The starting design was an antibody Fv whose loops sat against a largely helical face of a nucleotidyltransferase domain-containing protein from Alphaproteobacteria. All structures and binding effects described here were computed, not measured.

Target sequence: MTISDADLSAMSATLVETIHPERIILFGSLARGTANEDSDIDLLVVVDEGFQERSRWRELLKIRKLLAPFPMPKDILLYSRDEVARWQHSANHIITHALREGRPLYERH

Starting design: VH: QVQLQESGPGLVKPSQTLSLTCSFSGFPSDPLGTAIGWIRQPSGKGLEWLAHIPYGGSKNYNPSLKSRLTISKDTSKNQVSLKITSVTAADTAVYFCAHLSDKYFAFDYWGQGTLVTVSS VL: DIQMTQSTSSLSASVGDRVTITCRASQSILGFLNWYQQKPGKAVKLLIYYASRLFSGVPSRFSGSGSGTDYTLTISSLQQEDFATYFCQQVVGLPMTFGQGTKLEIK

Predicted starting complex, target first:
Amino acid sequence: MTISDADLSAMSATLVETIHPERIILFGSLARGTANEDSDIDLLVVVDEGFQERSRWRELLKIRKLLAPFPMPKDILLYSRDEVARWQHSANHIITHALREGRPLYERH
Amino acid sequence: QVQLQESGPGLVKPSQTLSLTCSFSGFPSDPLGTAIGWIRQPSGKGLEWLAHIPYGGSKNYNPSLKSRLTISKDTSKNQVSLKITSVTAADTAVYFCAHLSDKYFAFDYWGQGTLVTVSS
Amino acid sequence: DIQMTQSTSSLSASVGDRVTITCRASQSILGFLNWYQQKPGKAVKLLIYYASRLFSGVPSRFSGSGSGTDYTLTISSLQQEDFATYFCQQVVGLPMTFGQGTKLEIK
């Protein structure tokens, strides 16, 4: 079952309203145009505040609950702006791969 | 290759503090999917989640045990420790550490467990 | 707390049988349900996450289904190595909680 661009926009709007991210980036097979019915929705969600005083696990759960109505399996990466800055130049880091191949769904001005 | 190994005292006297260590290595290529958790299983009984500590995040404790639990991490040694204070016979169990995956929201890799017996 | 109930504590079946193990949550868990396999003397293994998604390396004879409060694990053709205890777990809330387990005995 393939998710539409309208569905991706709805997912993005849902996250923006509640999570207030800096960026949402679609990556993986959907961003490459190679998705099939077994493909995951791969999202990188970048937020302003780090996870020293709040739980990444609880924030990921909140995101997954918000996106539960959408049918495809979801692989969601949640990083802060500072974490992205720290890791964005690593050759083998998933952040670098997501930024390189990804398609922005949302970017804050 | 992902590996987790528990180490503990085997035998602890009532009222003492039980200390456990989880040593881990070989995590999947996503270093930020990083939470290590502790689960216990009394003999012939089910599994009880105790606590977890994510990489760079807030600790979470089972509320029923929170006053007695302390979880801590030594990132230089790839170790996570759990302490349980004021133990009783009810704390006798096999103790597991496991990786809590942010991707799967599941404990995807477990240690083999270590038996701790609380006995006078 | 969210209680997870596996109403069957022990189940006997033969190699080749289709086996279904059930799990019920005390409130809706929105598909945030995992299945684990435990064998004596071995590390616990994740089988299914998000109610129906097969974990890497798990044989395709394992499958999960369900929604809301009612979930099932199915083994389509039971093998000798599937003799084990199976636990469901909710991950929607804290404390994370497990079902009491269903021991699968092979005749």

Numbering runs sequentially along each chain; antibody residues are marked heavy or light, and unmarked residues belong to the target. Target Trp57 lay among heavy His52, Leu100 and Phe105 and light Val91, Leu94 and Met96. Heavy Phe105 also covered target Leu60, Leu61 and Arg64, while light Phe32 rested against target Leu61, Arg64 and Lys65. Around this core, heavy Lys103 formed a salt bridge with Asp75, light Tyr50 hydrogen-bonded to Arg64, and heavy Leu32 leaned on Tyr79. Each trial was compared with the incumbent, the best design up to that point.

Trial 1 combined heavy Ser58Arg with light Arg53Glu, and the pair was expected to hurt. The serine had grazed the target loop from Phe51 to Ser55, and the original arginine had rested on Pro73. Neither replacement could be placed reliably, so the contacts did not explain the loss. The starting design remained the incumbent.

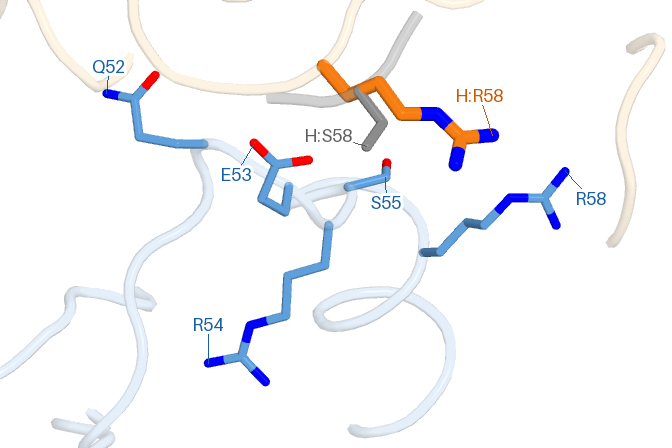
Heavy Ser58Arg is shown near target Gln52, Glu53, Arg54, Ser55 and Arg58, with the old side chain gray, the new one orange and target residues blue. Here and below, any dashes link polar atoms that lie close in one sampled model; some don't hold up in repeat predictions, and the text doesn't count them.

In trial 2, light Leu30Glu was expected to make little difference and was not kept. Glutamate lay against Lys65, which leucine had only brushed. The charges were complementary, but gains elsewhere came with losses, including the contact of heavy His52 with Trp57.

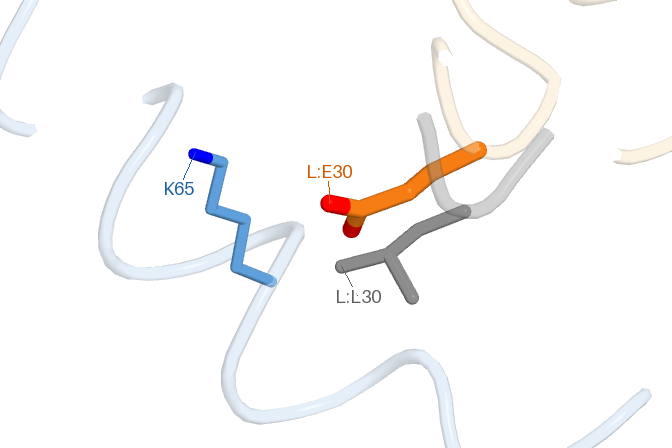
Light Leu30Glu is shown with target Lys65.

Light Tyr50Val, in trial 3, was expected neither to help nor to hurt, and the incumbent stood. Valine gave up the hydrogen bond to Arg64 and found no lasting contact, suggesting that this bond contributed little.

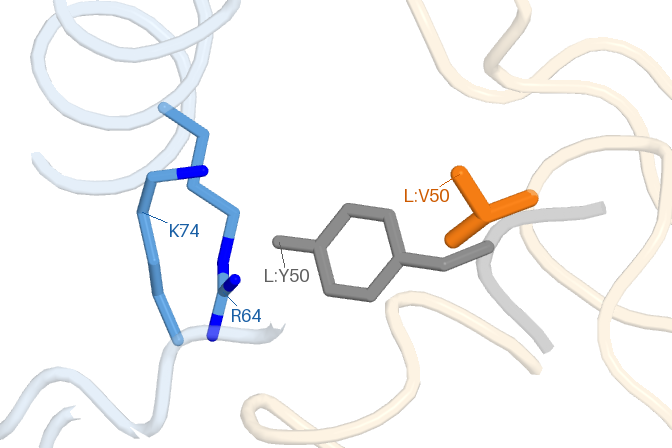
Light Tyr50Val appears beside target Arg64 and Lys74.

Trial 4 introduced light Val92Tyr, which was expected to help. Valine, in the third light-chain loop, had scarcely reached Leu61 and Lys65. Tyrosine packed against Lys65 and hydrogen-bonded to it through its own backbone, although light Val91 lost contact with Trp57. The broad ring plausibly suited the hydrocarbon stem of the lysine. This variant became the incumbent.

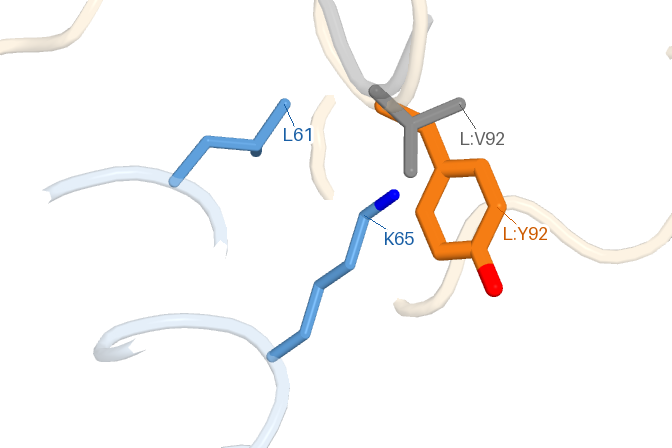
Light Val92Tyr is shown with target Leu61 and Lys65.

The change in trial 5, light Tyr92Gln, was expected to hurt. Glutamine preserved both contacts with Lys65, but hydrogen bonds from heavy Ser58 to Ser55 and from heavy Asn60 to Arg58 disappeared. The local contacts gave no explanation, though a flexible amide may cover a lysine less well than a ring does. Tyrosine stayed.

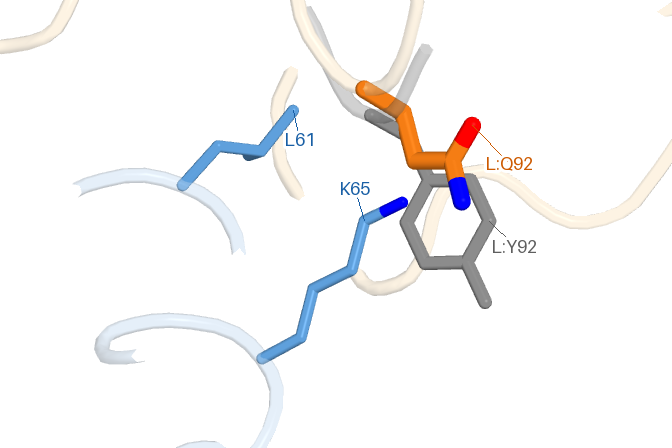
Light Tyr92Gln is shown with target Leu61 and Lys65.

Heavy Pro31Phe was expected to hurt in trial 6 and was set aside. Proline had rested against Trp87, whereas the larger phenylalanine held no steady contact, and heavy Ser58 lost its bond to Ser55. Proline's rigidity may also have helped shape the first heavy-chain loop.

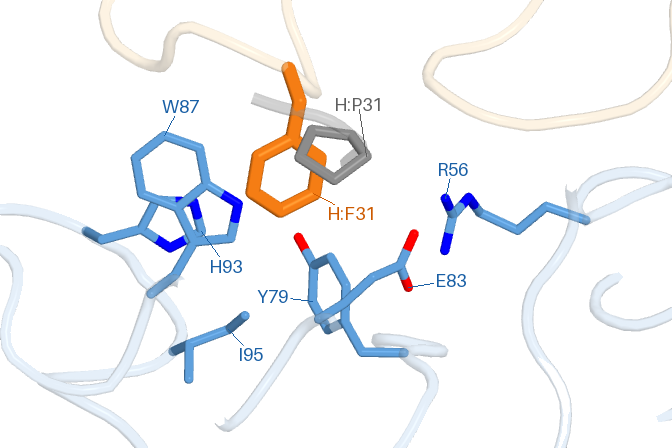
Heavy Pro31Phe appears among target residues including Tyr79, Trp87 and His93.

Trial 7 tested light Tyr92Lys, a change expected to hurt. Lysine still touched target Lys65, but the backbone hydrogen bond was gone, and contacts elsewhere were both gained and lost. Setting one positive charge beside another was probably unfavorable. The incumbent kept its tyrosine.

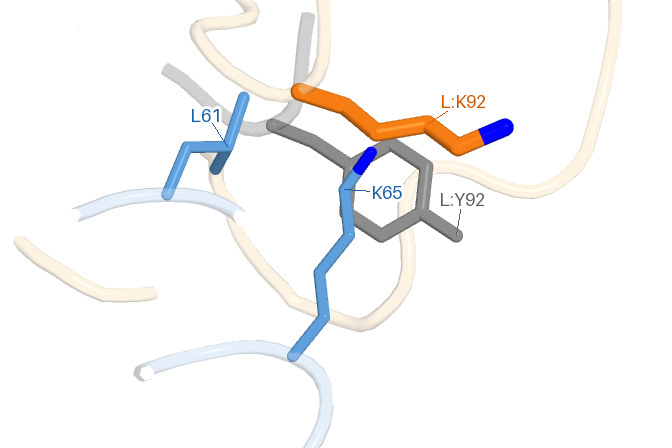
Light Tyr92Lys is drawn beside target Leu61 and Lys65.

In trial 8, heavy Ser58Val was expected to help. Serine, in the second heavy-chain loop, had hydrogen-bonded to the backbone of Ser55. Valine instead lay along Glu53, Arg54 and Ser55, and its main chain bonded to that of Phe51. A compact, branched side chain apparently fitted this target loop well enough to outweigh the loss of the serine's bond and of the one from heavy Asn60 to Arg58. The change was carried forward.

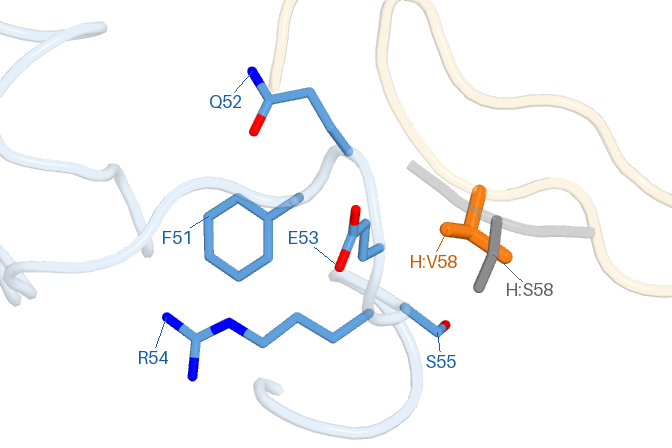
Heavy Ser58Val is shown along target residues Phe51 to Ser55.

Trial 9 paired heavy Lys103Asn with light Arg53Met, and together they were expected to hurt greatly. Methionine maintained the contact with Pro73. Asparagine made a backbone hydrogen bond to Arg64 but surrendered the lysine's packing and salt bridge with Asp75. Farther away, heavy Asp30 let go of target Tyr79 and Ile94, and heavy Val58 lost its bond to Phe51. The broken charge pair was a likely cause, although neither change was tested alone. Both were dropped.

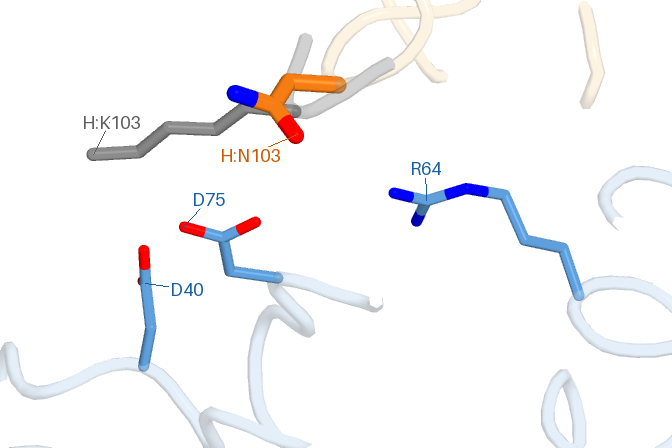
Heavy Lys103Asn is shown with target Asp40, Arg64 and Asp75.

Heavy Ser29Thr and heavy Pro31Phe, combined in trial 10, were expected to hurt and were not retained. Serine had skimmed Asn92 and His93, and proline had lain against Trp87 and His93. Neither replacement settled on the target, and heavy Asp30 lost its hydrogen bond to Tyr79. Given trial 6, replacing the proline could have been enough to explain this.

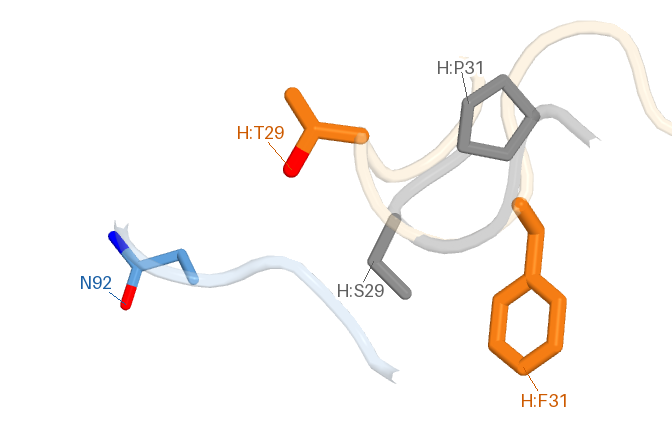
Heavy Pro31Phe and heavy Ser29Thr are shown with target Asn92, the old binder superimposed on the new pose.

The change in trial 11, heavy Pro54Glu, was expected to help. This proline had no stable partner, whereas glutamate hydrogen-bonded to Ser55 and the backbone of Arg56 and packed against Ser55 and Trp57. These residues lie where a target helix begins, and the exposed backbone amides typical of such a site probably favored a carboxylate. Elsewhere, heavy Val58 lost its bond to Phe51, while light Arg53 gained a salt bridge with Asp40 and light Leu30 reached Ala68. The variant took over as incumbent.

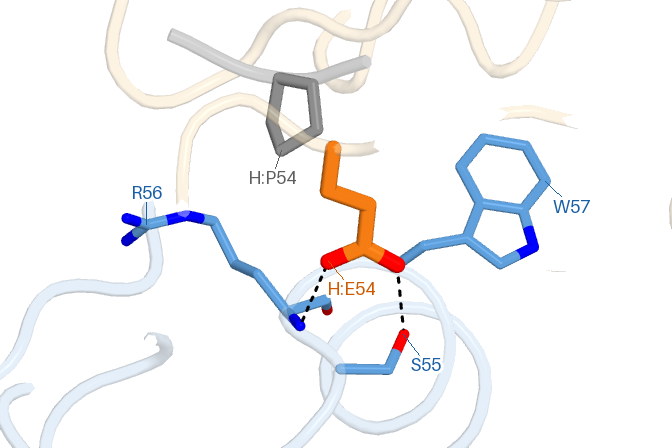
Heavy Pro54Glu appears with target Ser55, Arg56 and Trp57.

For heavy Leu32Glu, in trial 12, no clear effect was expected. Glutamate retained leucine's contacts with Arg56, Tyr79 and Glu83, adding a salt bridge with Arg86 and hydrogen bonds to Trp87 and His93. However, it also brought its charge close to that of Glu83. Repulsion and the cost of shedding water may have cancelled the gains, and leucine stayed.

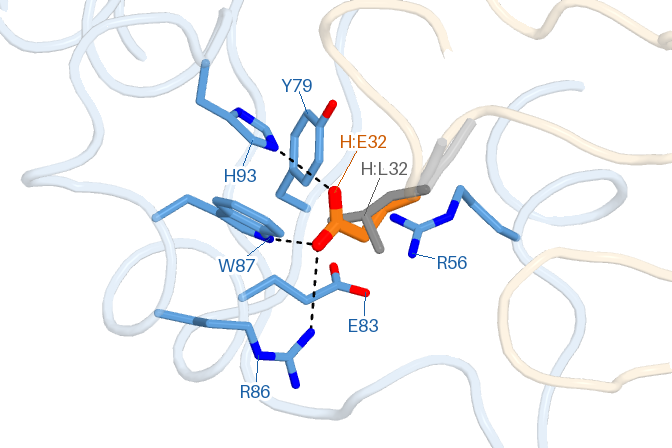
Heavy Leu32Glu is drawn among target Arg56, Tyr79, Glu83, Arg86, Trp87 and His93.

Trial 13 joined light Leu30Asp to light Arg53Leu and was expected to leave binding much the same. Aspartate lost the contact with Ala68, while the new leucine stayed on Pro73 without the salt bridge to Asp40. Neither change was kept. The apparent tolerance for losing this arginine pointed further toward heavy Lys103Asn as the cause of the decline in trial 9.

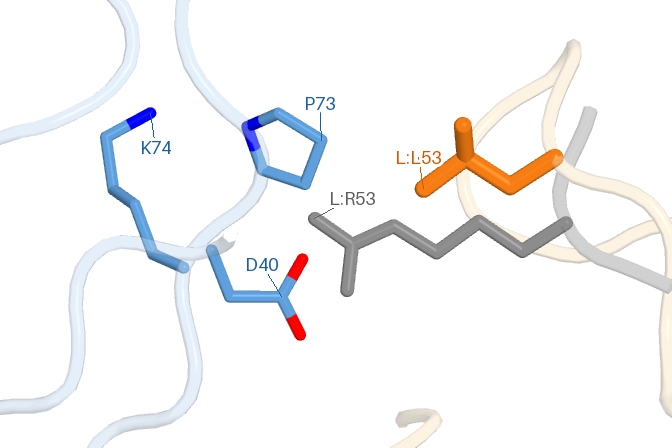
Light Arg53Leu is shown with target Asp40, Pro73 and Lys74.

In trial 14, heavy Gly33His and heavy Asp102Phe were together expected to help. Where glycine had made no steady contact, histidine reached Arg56 and the strand residues Leu77, Leu78 and Tyr79, hydrogen-bonding to the backbone of Leu78. Phenylalanine extended the aspartate's contact with Leu60 to Arg56 and Trp57. Heavy Leu32 also gained packing against Arg56, and the salt bridge from heavy Lys103 to Asp75 reappeared. The two rings seemed to fill unused space, though their contributions could not be separated. Both entered the incumbent.

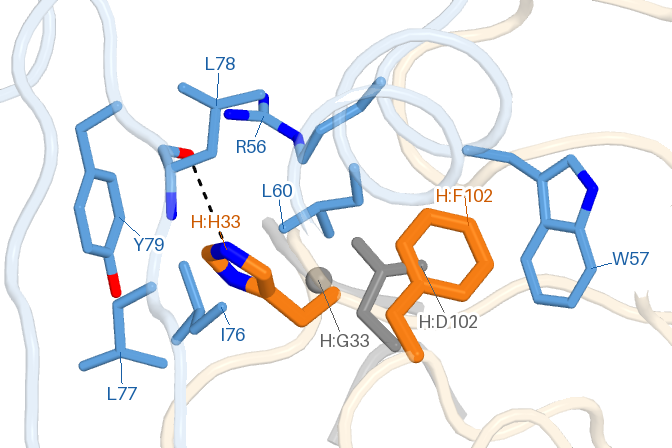
Heavy Asp102Phe and heavy Gly33His appear with target Arg56, Trp57, Leu60 and Ile76 to Tyr79.

Heavy Gly56Ser was expected to be neutral in trial 15, so glycine remained. Serine turned a glancing contact with Phe51 into a hydrogen bond to its backbone, which perhaps merely replaced a bond to water.

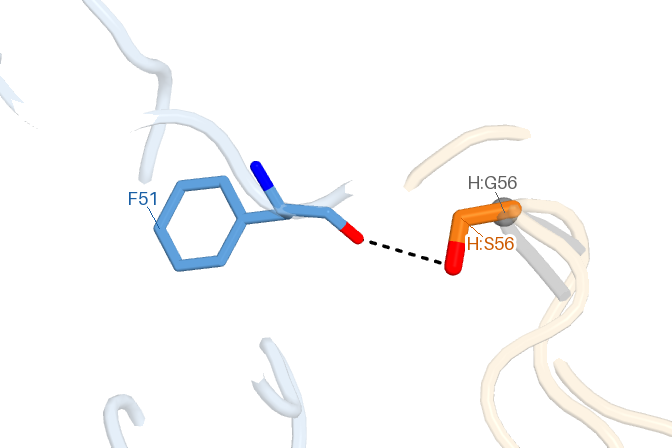
Heavy Gly56Ser is shown beside target Phe51.

Trial 16 made the change heavy Phe105Tyr, with no appreciable benefit or harm expected. The ring still covered Trp57, Leu60, Leu61 and Arg64, and its hydroxyl bonded to the backbones of Trp57 and Leu61, while heavy Phe102 lost touch with Leu60. The shared aromatic ring appeared to do most of the work. Phenylalanine was retained.

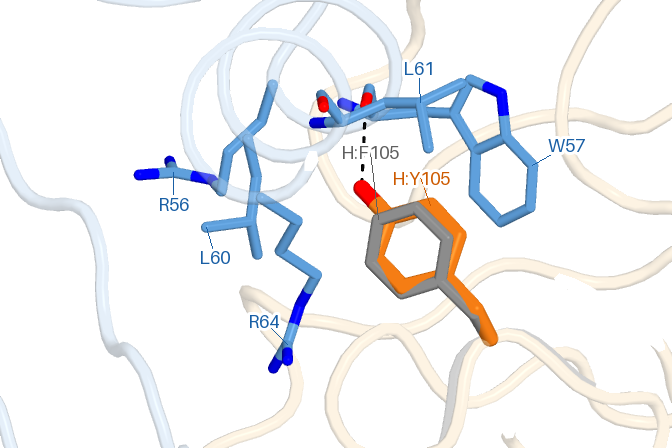
Heavy Phe105Tyr is drawn with target Arg56, Trp57, Leu60, Leu61 and Arg64.

Light Leu94His, in trial 17, was expected to matter little and was not adopted. Leucine by then only brushed Trp57 and Arg58. Histidine packed against Arg58 and hydrogen-bonded to it, but heavy Lys103 lost its backbone bond to Arg64, possibly an even exchange.

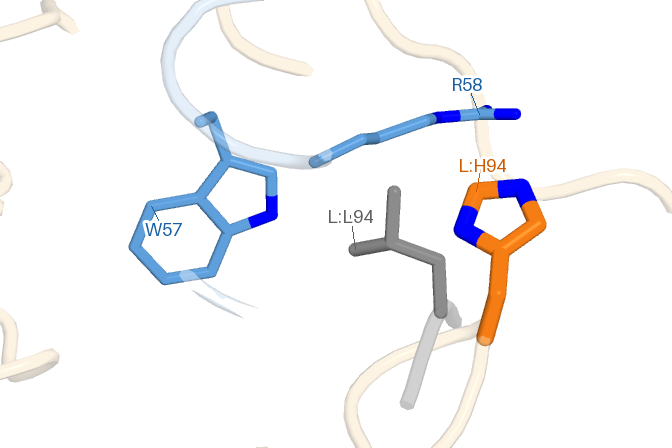
Light Leu94His appears beside target Trp57 and Arg58.

Trial 18 combined light Tyr50Gln with light Tyr92Leu, a pair expected neither to help nor to hurt. Glutamine gave up the hydrogen bond and packing with Arg64, and leucine stayed against Lys65 without the backbone bond. Leucine may have supplied enough nonpolar surface to stand in for tyrosine, though it was not tested alone. The incumbent was unchanged.

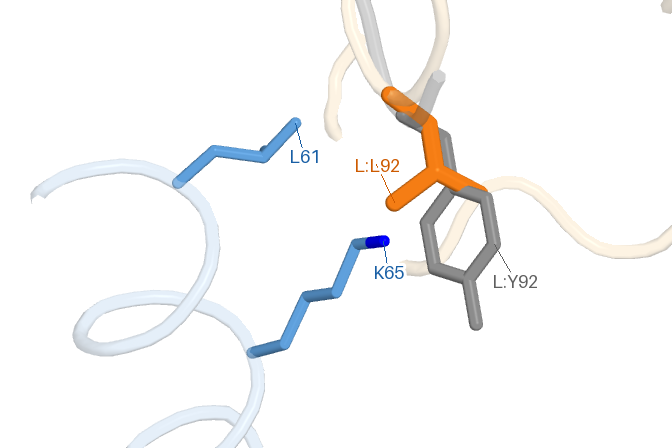
Light Tyr92Leu is shown with target Leu61 and Lys65.

The best design overall was that of trial 14, carrying heavy Gly33His, Pro54Glu, Ser58Val and Asp102Phe together with light Val92Tyr. It was predicted to bind far better than the start, and its interface was modelled with confidence.

Final design: VH: QVQLQESGPGLVKPSQTLSLTCSFSGFPSDPLHTAIGWIRQPSGKGLEWLAHIEYGGVKNYNPSLKSRLTISKDTSKNQVSLKITSVTAADTAVYFCAHLSFKYFAFDYWGQGTLVTVSS VL: DIQMTQSTSSLSASVGDRVTITCRASQSILGFLNWYQQKPGKAVKLLIYYASRLFSGVPSRFSGSGSGTDYTLTISSLQQEDFATYFCQQVYGLPMTFGQGTKLEIK

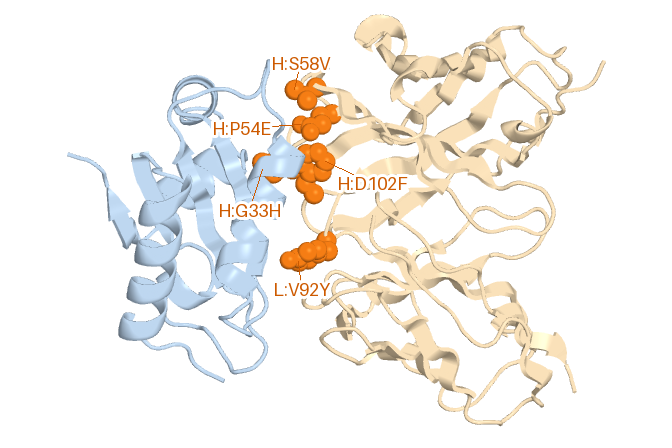
The whole final complex is shown with the target pale blue, the binder pale orange and the side chains that differ from the start as orange spheres.

The predictions favored a binder that covered the target helix from Arg56 to Lys65 with aromatic and other nonpolar side chains. That meant phenylalanine or tyrosine at heavy 105, with heavy His52, heavy Leu100 and light Met96 around Trp57, and a large, mostly nonpolar residue such as tyrosine at light 92 against Lys65. Heavy His33 and heavy Phe102 were favored as a pair, spanning the helix and the neighboring strand. Around this core, the models preferred valine at heavy 58 along the target loop, glutamate at heavy 54 at the start of the helix, proline at heavy 31 near Trp87 and, by inference, lysine at heavy 103 opposite Asp75. They disfavored glutamine or lysine at light 92, phenylalanine at heavy 31 and, most strongly, the paired change that broke the bridge to Asp75. Extra polar contacts from heavy 32, 56 and 105 or light 94 brought no predicted gain.